User: How does a nanobody grip a surface where acidic side chains and exposed backbone mingle with nonpolar patches? That is the problem posed by this YdhG-like domain-containing protein from Bacteroidota.

Target: MKNEKKNIQNVDDYLATLTPDQQRHLEKIRELVLSASPELEEGLNYSTPAYRTNGKLVVGIAAAKRHTGFYVMSEAVMNQFKDRLMEYELAKTSFSIPLDKVPSAELVKQIVLARTTENSNGKSKSTSK

Starting nanobody: QVQLQESGGGLVQAGGSLRLSCAASGTGFSRYRMGWYRQAPGKQREWVAGITPGGSTAYADFVKGRFTISRDNAKNTVFLQMNSLKPEDTAVYYCNRMTWDRNGNYGPWGKGTQVTVSS

The predicted pose of the binder on its target:
């Protein structure tokens, strides 16, 4: 069935739109991301889960039919980790995590920290709206 | 629908201490990361401190070592112990979930609690 009538305002609403297998998998990845840093704020970017520090996007995740997409949002960081991501299907700034795999907490933490460091070198102060 | 009520602010001399409280209503409090934010006159609201459901904490550099965030999940309450207060800490303090919605809003803010630090 279609999800076009759902009013998605937060990540919990997003999760409620998923099939049970998608939901379980995305919840695992969500917890890995949140565990990477106590500074992360969770929200929606283009109606999918996204994570910020100091007002800047760090990573995002989204369910697909047979995987969870992990959006690194940086070609430089993707290149930094590509040898460690070889088991996944890669795009320019994202990789796909099949429903039967879960990346290590260490890998997710290092990606989050690399993106946070990259954002700090870009020098924008955090803001709350 | 979550409602937030901050309390514990007041007037204090520099070097003094205050303890802020935040009562949250609604379900799911224990699952959310909670944060303290502040807004001084003419400035944007800024993040001060955060705490995960499991008790891990993080602090903005400008308050590190002086403030301590804590939570009581059974009472749906978050606290901010503020020591060694400086005039620069003068602001309205808000608590909120460390989440934002599709429009970029953190959801309903409480009224906040005024902290005024005199020199």

Model: It must satisfy polar groups while covering the nonpolar ones. All structures and outcomes here are a model's predictions, plausible but unverified by measurement. Numbering runs sequentially along each chain, not by an antibody scheme.

User: In the binder's CDR1, Y32 has no steady contact, while R33 hydrogen-bonds to the backbone of target L34, S37 and L40 and rests against L34 and P38. Is Y32A with R33F likely to strengthen binding?

Model: No, it is predicted to weaken it greatly, leaving no reliable pose. Phenylalanine cannot replace those hydrogen bonds, though Y32A may also contribute.

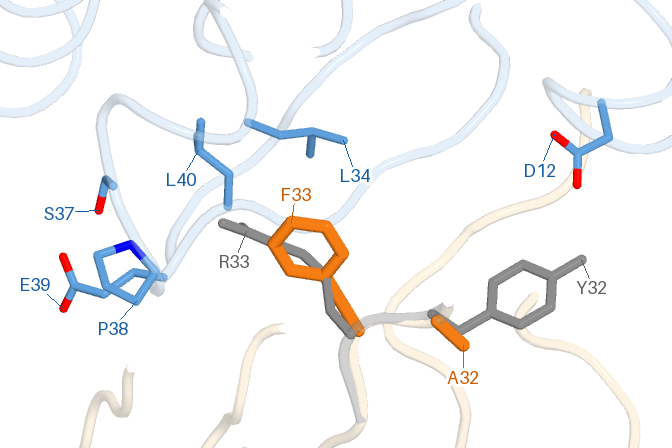
R33F and Y32A overlaid on the earlier pose near target L34, S37 and L40, with old side chains gray, new ones orange and target residues blue. Only one of the repeated predictions is pictured each time, with dashes for its possible hydrogen bonds; the discussion ignores those that don't recur across predictions.

User: In CDR2, T57 grazes target P38, and A58 sits against P38 and E39. Before I order T57M with A58W, does it hurt binding?

Model: Yes, predicted binding suffers badly, and the placement becomes uncertain. Tryptophan may not fit where alanine does.

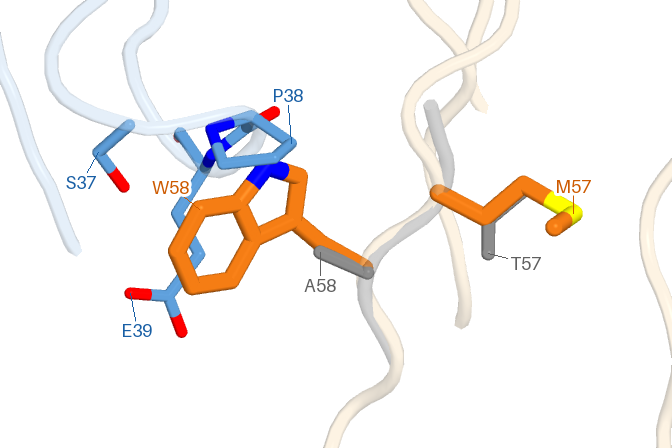
A58W and T57M overlaid on the earlier pose, by target P38 and E39.

User: In CDR3, T99 brushes target E42, and Y106 lies against E41 and hydrogen-bonds to it. Is T99L with Y106P worth it?

Model: Probably not; binding is predicted to fall. L99 still brushes E42, while P106 only skims R52. Binder G104 gains a backbone hydrogen bond to R52, but that apparently cannot offset leaving E41.

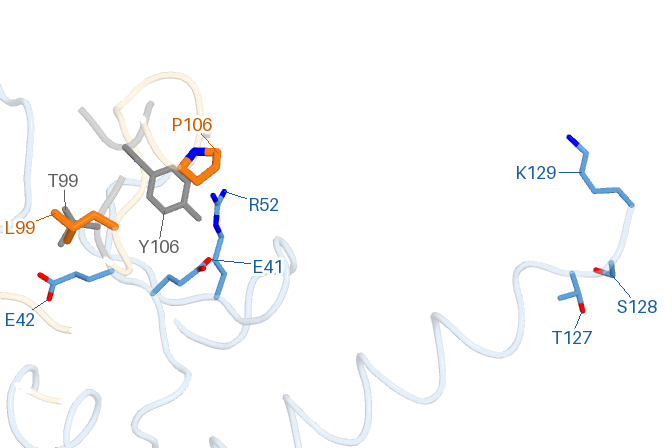
Y106P and T99L with target E41, E42 and R52.

User: Binder T52 packs against target P38, and D101 grazes Q9 and L44. R102 contacts both of those and hydrogen-bonds to S47 and the backbone of I8 and Q9. Would T52S, D101E and R102W strengthen binding?

Model: No, they probably weaken it sharply. No dependable pose emerges. Losing the arginine's bonds could matter, but three simultaneous swaps obscure the cause.

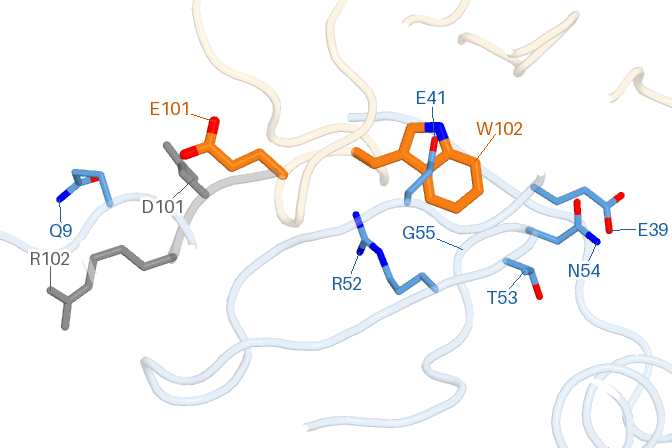
R102W and D101E overlaid on the earlier pose, with target Q9, E41 and R52.

User: Binder R31 and T99 lightly touch target D12 and E42, respectively, and T52 leans on P38. Do R31N, T52N and T99S hurt?

Model: Yes, a large loss is predicted, with the pose unresolved. Asparagine may suit the nonpolar proline ring poorly, though no swap is isolated.

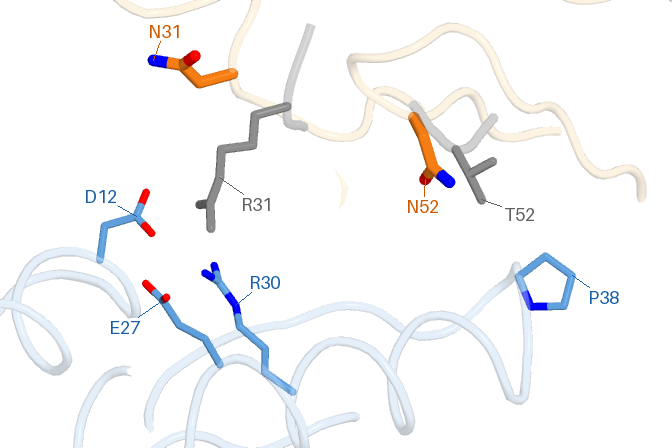
T52N and R31N with target D12, R30 and P38.

User: I'm thinking about S56I with R102L. Binder S56 skims target P38, and R102 bonds to I8, Q9 and S47. Worth it?

Model: Probably not; predicted binding drops steeply, without a settled pose. Both swaps put hydrocarbon where polar groups may be preferred.

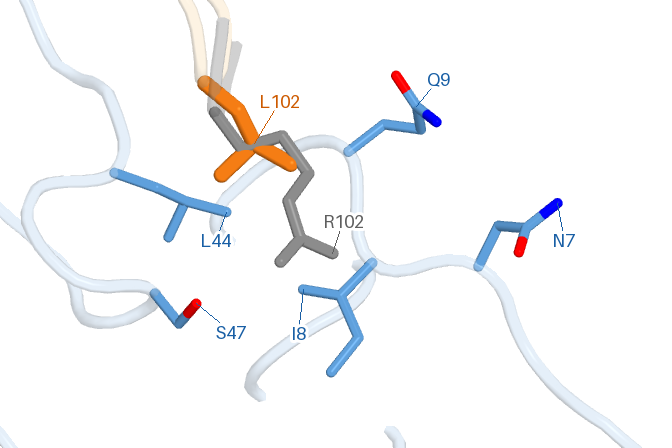
R102L with target I8, Q9 and S47.

User: Binder M98 lies on target E39 and E41, and W100 covers E42, G43, L44, A50, R52 and L57. Both form backbone hydrogen bonds with E42. Is M98W with W100H likely to help?

Model: No, binding is probably much weaker, and no convincing complex forms. Histidine would cover less of that patch, and tryptophan at 98 could crowd the backbone pairing.

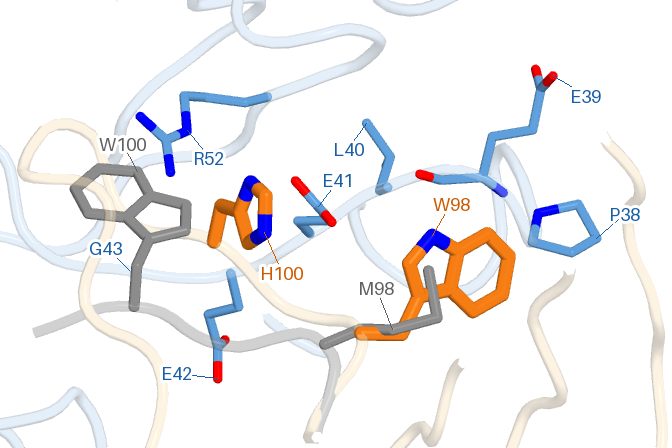
W100H and M98W overlaid on the earlier pose, along target E39 to G43.

User: Binder R102 reaches target I8, Q9, L44 and S47, while G104 just brushes K129. Would R102Y with G104S hurt?

Model: Yes, severely in the model, which cannot place the binder reliably. Tyrosine may fit poorly, or CDR3 may need glycine's flexibility.

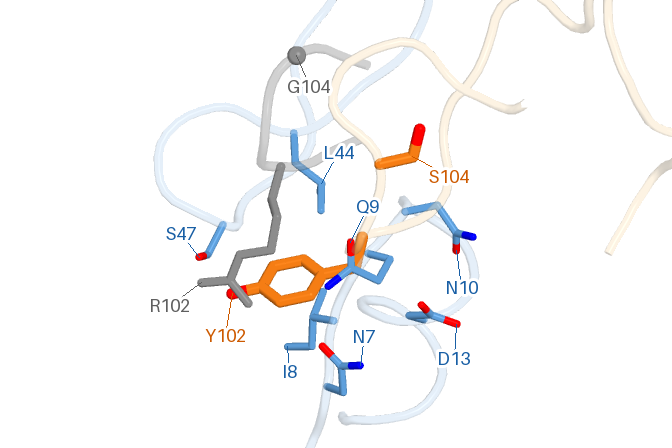
R102Y and G104S overlaid on the earlier pose, near target I8, Q9 and S47.

User: Binder R33 bonds to the backbone of target L34, S37 and L40, G54 has no steady partner, and R102 bonds to I8, Q9 and S47. Are R33N, G54S and R102T worth it?

Model: Probably, yes. A gain in binding is predicted, and this becomes the working design. N33 keeps the S37 and L40 bonds, S54 grazes S35, and T102 rests on Q9. The hydrogen bonds of R102 go, as do binder Y37's bond to E41 and W100's contact with L44. Lost contacts don't explain a gain, but they suggest that missing arginine bonds alone did not cause the earlier drops.

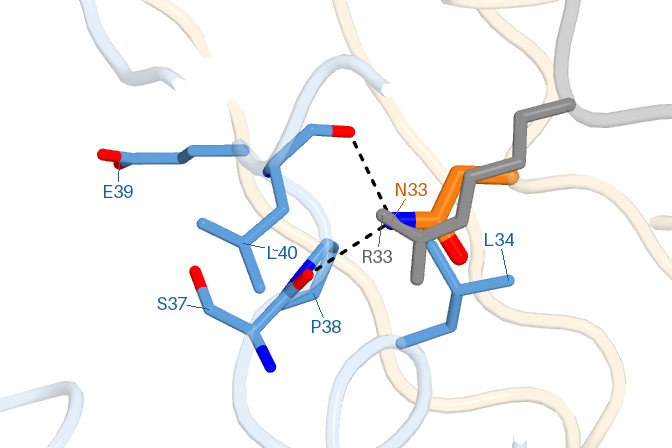
R33N with target L34, S37 and L40.

User: Binder N33 now bonds to target S37 and L40, and M98 lies against E39 and E41. Is N33S with M98L likely to strengthen binding?

Model: No, it probably weakens it. S33 merely brushes L34, and L98 keeps only the backbone bond to E42, though binder P53 gains contact with L34. Both shorter side chains seem to lack reach.

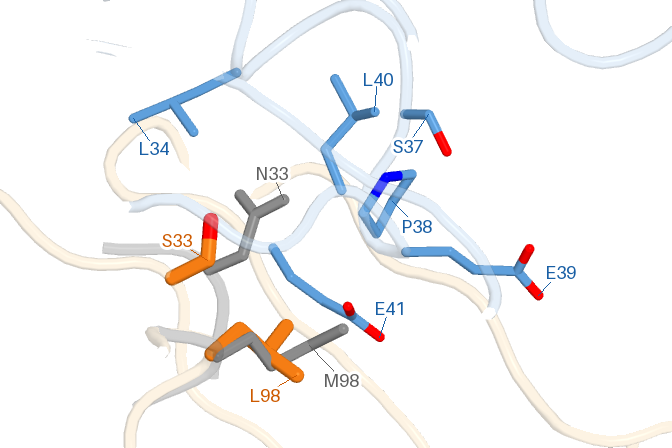
M98L and N33S with target S37, E39, L40 and E41.

User: Binder G50, S56 and T57 each graze target P38. Before I order G50L, S56T and T57V, do they hurt?

Model: Yes, predicted binding suffers heavily, with no trustworthy pose. Leucine at 50 may crowd the approach to P38.

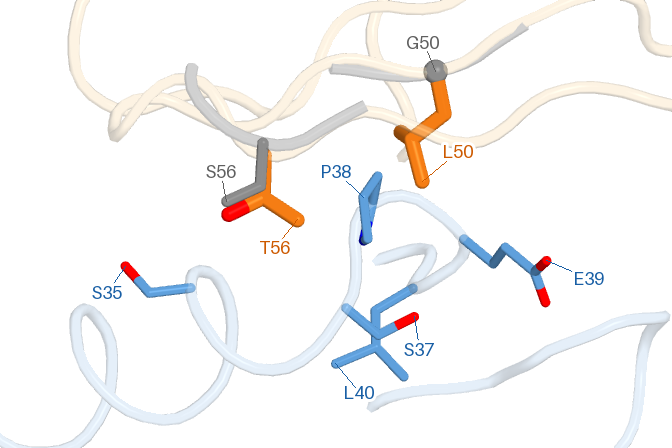
S56T and G50L overlaid on the earlier pose, around target P38.

User: Binder T52 rests on target S35 and P38, and Y106 contacts and hydrogen-bonds to E41. Is T52S with Y106L worthwhile?

Model: Probably, yes. Predicted binding improves, and both swaps join the working design. S52 lightly touches L34, S35 and P38, while L106 packs against E41 without a hydrogen bond. Binder N33 gains contact with P38, P53 with L34, and R31 a backbone bond to R30, while T99 eases off E42. The smaller serine may let the loops settle closer. T52S also featured in round four's drop, so context evidently matters.

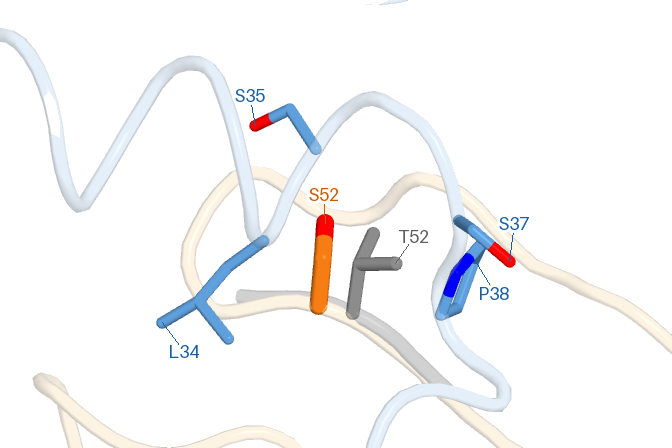
T52S with target L34, S35 and P38.

User: Binder I51 skims target P38, and G107 has no steady contact. Is I51M with G107S likely to strengthen binding?

Model: Yes, likely, and both are carried forward. M51 still only skims P38, S107 finds no steady partner, and binder R31 loses its bond to R30. The contacts don't explain the gain.

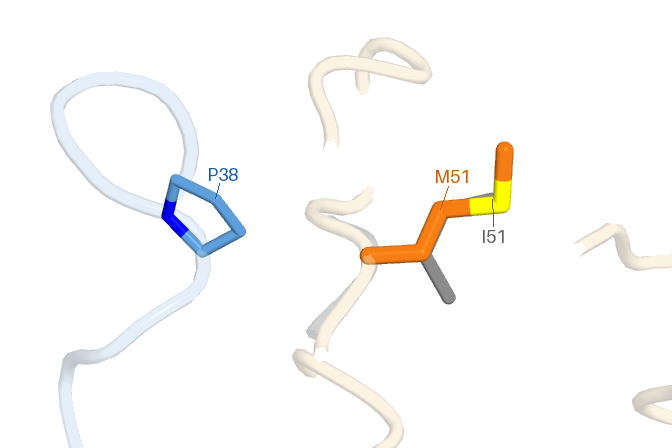
I51M beside target P38.

User: Binder G50 brushes target P38, S56 brushes S35 and P38, and G104's backbone bonds to R52. Do G50V, S56N and G104S hurt?

Model: Yes, predicted binding falls a long way. Yet V50 packs against P38, N56 bonds to S35, and S104 keeps the R52 bond. Contacts offer no explanation; replacing two glycines may strain the binder.

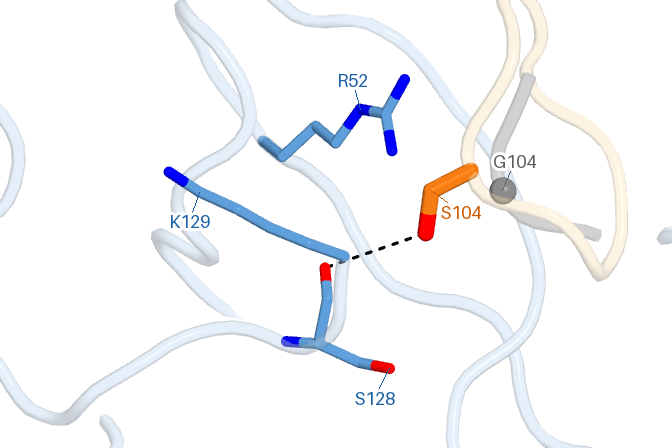
G104S with target R52, S128 and K129.

User: Binder N33 touches target L34 and P38 and bonds to S37 and L40. M98 lies on E39 and E41, and G104 bonds to R52. Are N33D, M98L and G104S worth it?

Model: Probably not; a large fall is predicted, with no clear pose. Aspartate lacks asparagine's hydrogen-bond donor and brings negative charge near an acidic stretch. The other two swaps also appeared in earlier losses, so may contribute.

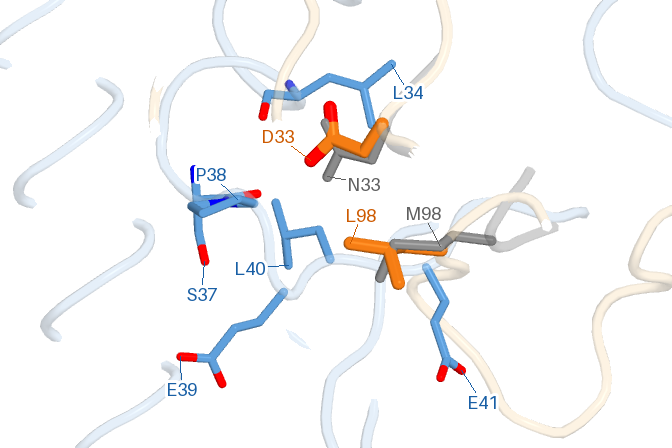
N33D and M98L overlaid on the earlier pose, along target S37 to E41.

User: Binder N33 holds the backbone of target S37 and L40, S54 grazes S35, and S56 grazes S35 and P38. Would N33S, S54L and S56Y strengthen binding?

Model: No, they are probably neutral, so the working design stays. S33 loses both bonds, but L54 packs against E31 and S35, and binder Y56 and S52 against S35. R31 also regains its bond to R30. These additions may offset the loss.

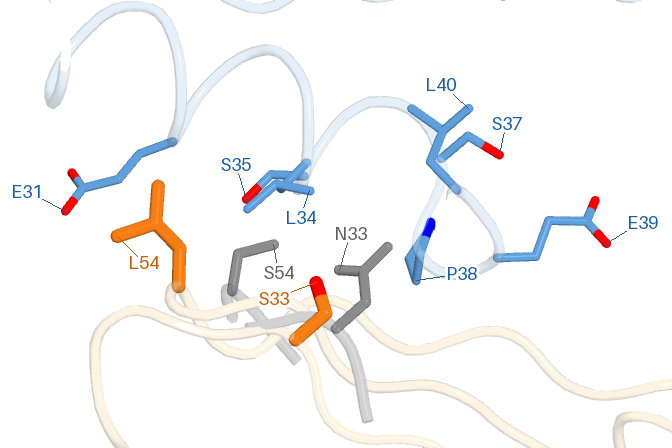
N33S and S54L with target E31, S35, S37 and L40.

User: Which design comes out best, and what does this target want?

Model: Round thirteen's, carrying R33N, I51M, T52S, G54S, R102T, Y106L and G107S. It has a confident modelled interface and is predicted to bind far better than the start.

Final nanobody: QVQLQESGGGLVQAGGSLRLSCAASGTGFSRYNMGWYRQAPGKQREWVAGMSPSGSTAYADFVKGRFTISRDNAKNTVFLQMNSLKPEDTAVYYCNRMTWDTNGNLSPWGKGTQVTVSS

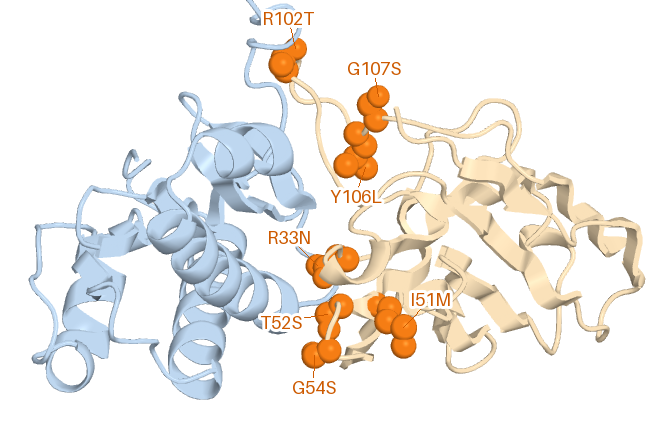
The final complex, target pale blue and binder pale orange, with changed side chains as orange spheres.

The predictions favor a large aromatic at binder position 100, covering target E41 to L44, A50 to R52 and L57. W100 and M98 pair their backbones with E42, while methionine's long chain reaches E39 and E41. Position 33 favors a neutral hydrogen-bond donor that reaches the S37 and L40 backbone. Small S52 and A58 meet P38, and binder W47, P53 and Y32 meet E39, L34 and D12, respectively. Threonine suits 102 beside Q9, and leucine suits 106 against E41.

The predictions disfavor designs that replace G50 or G104, or have phenylalanine or aspartate at 33, tryptophan at 58, proline at 106, or bulky hydrophobic residues at 102. Every swap came with others, so these preferences remain inferences.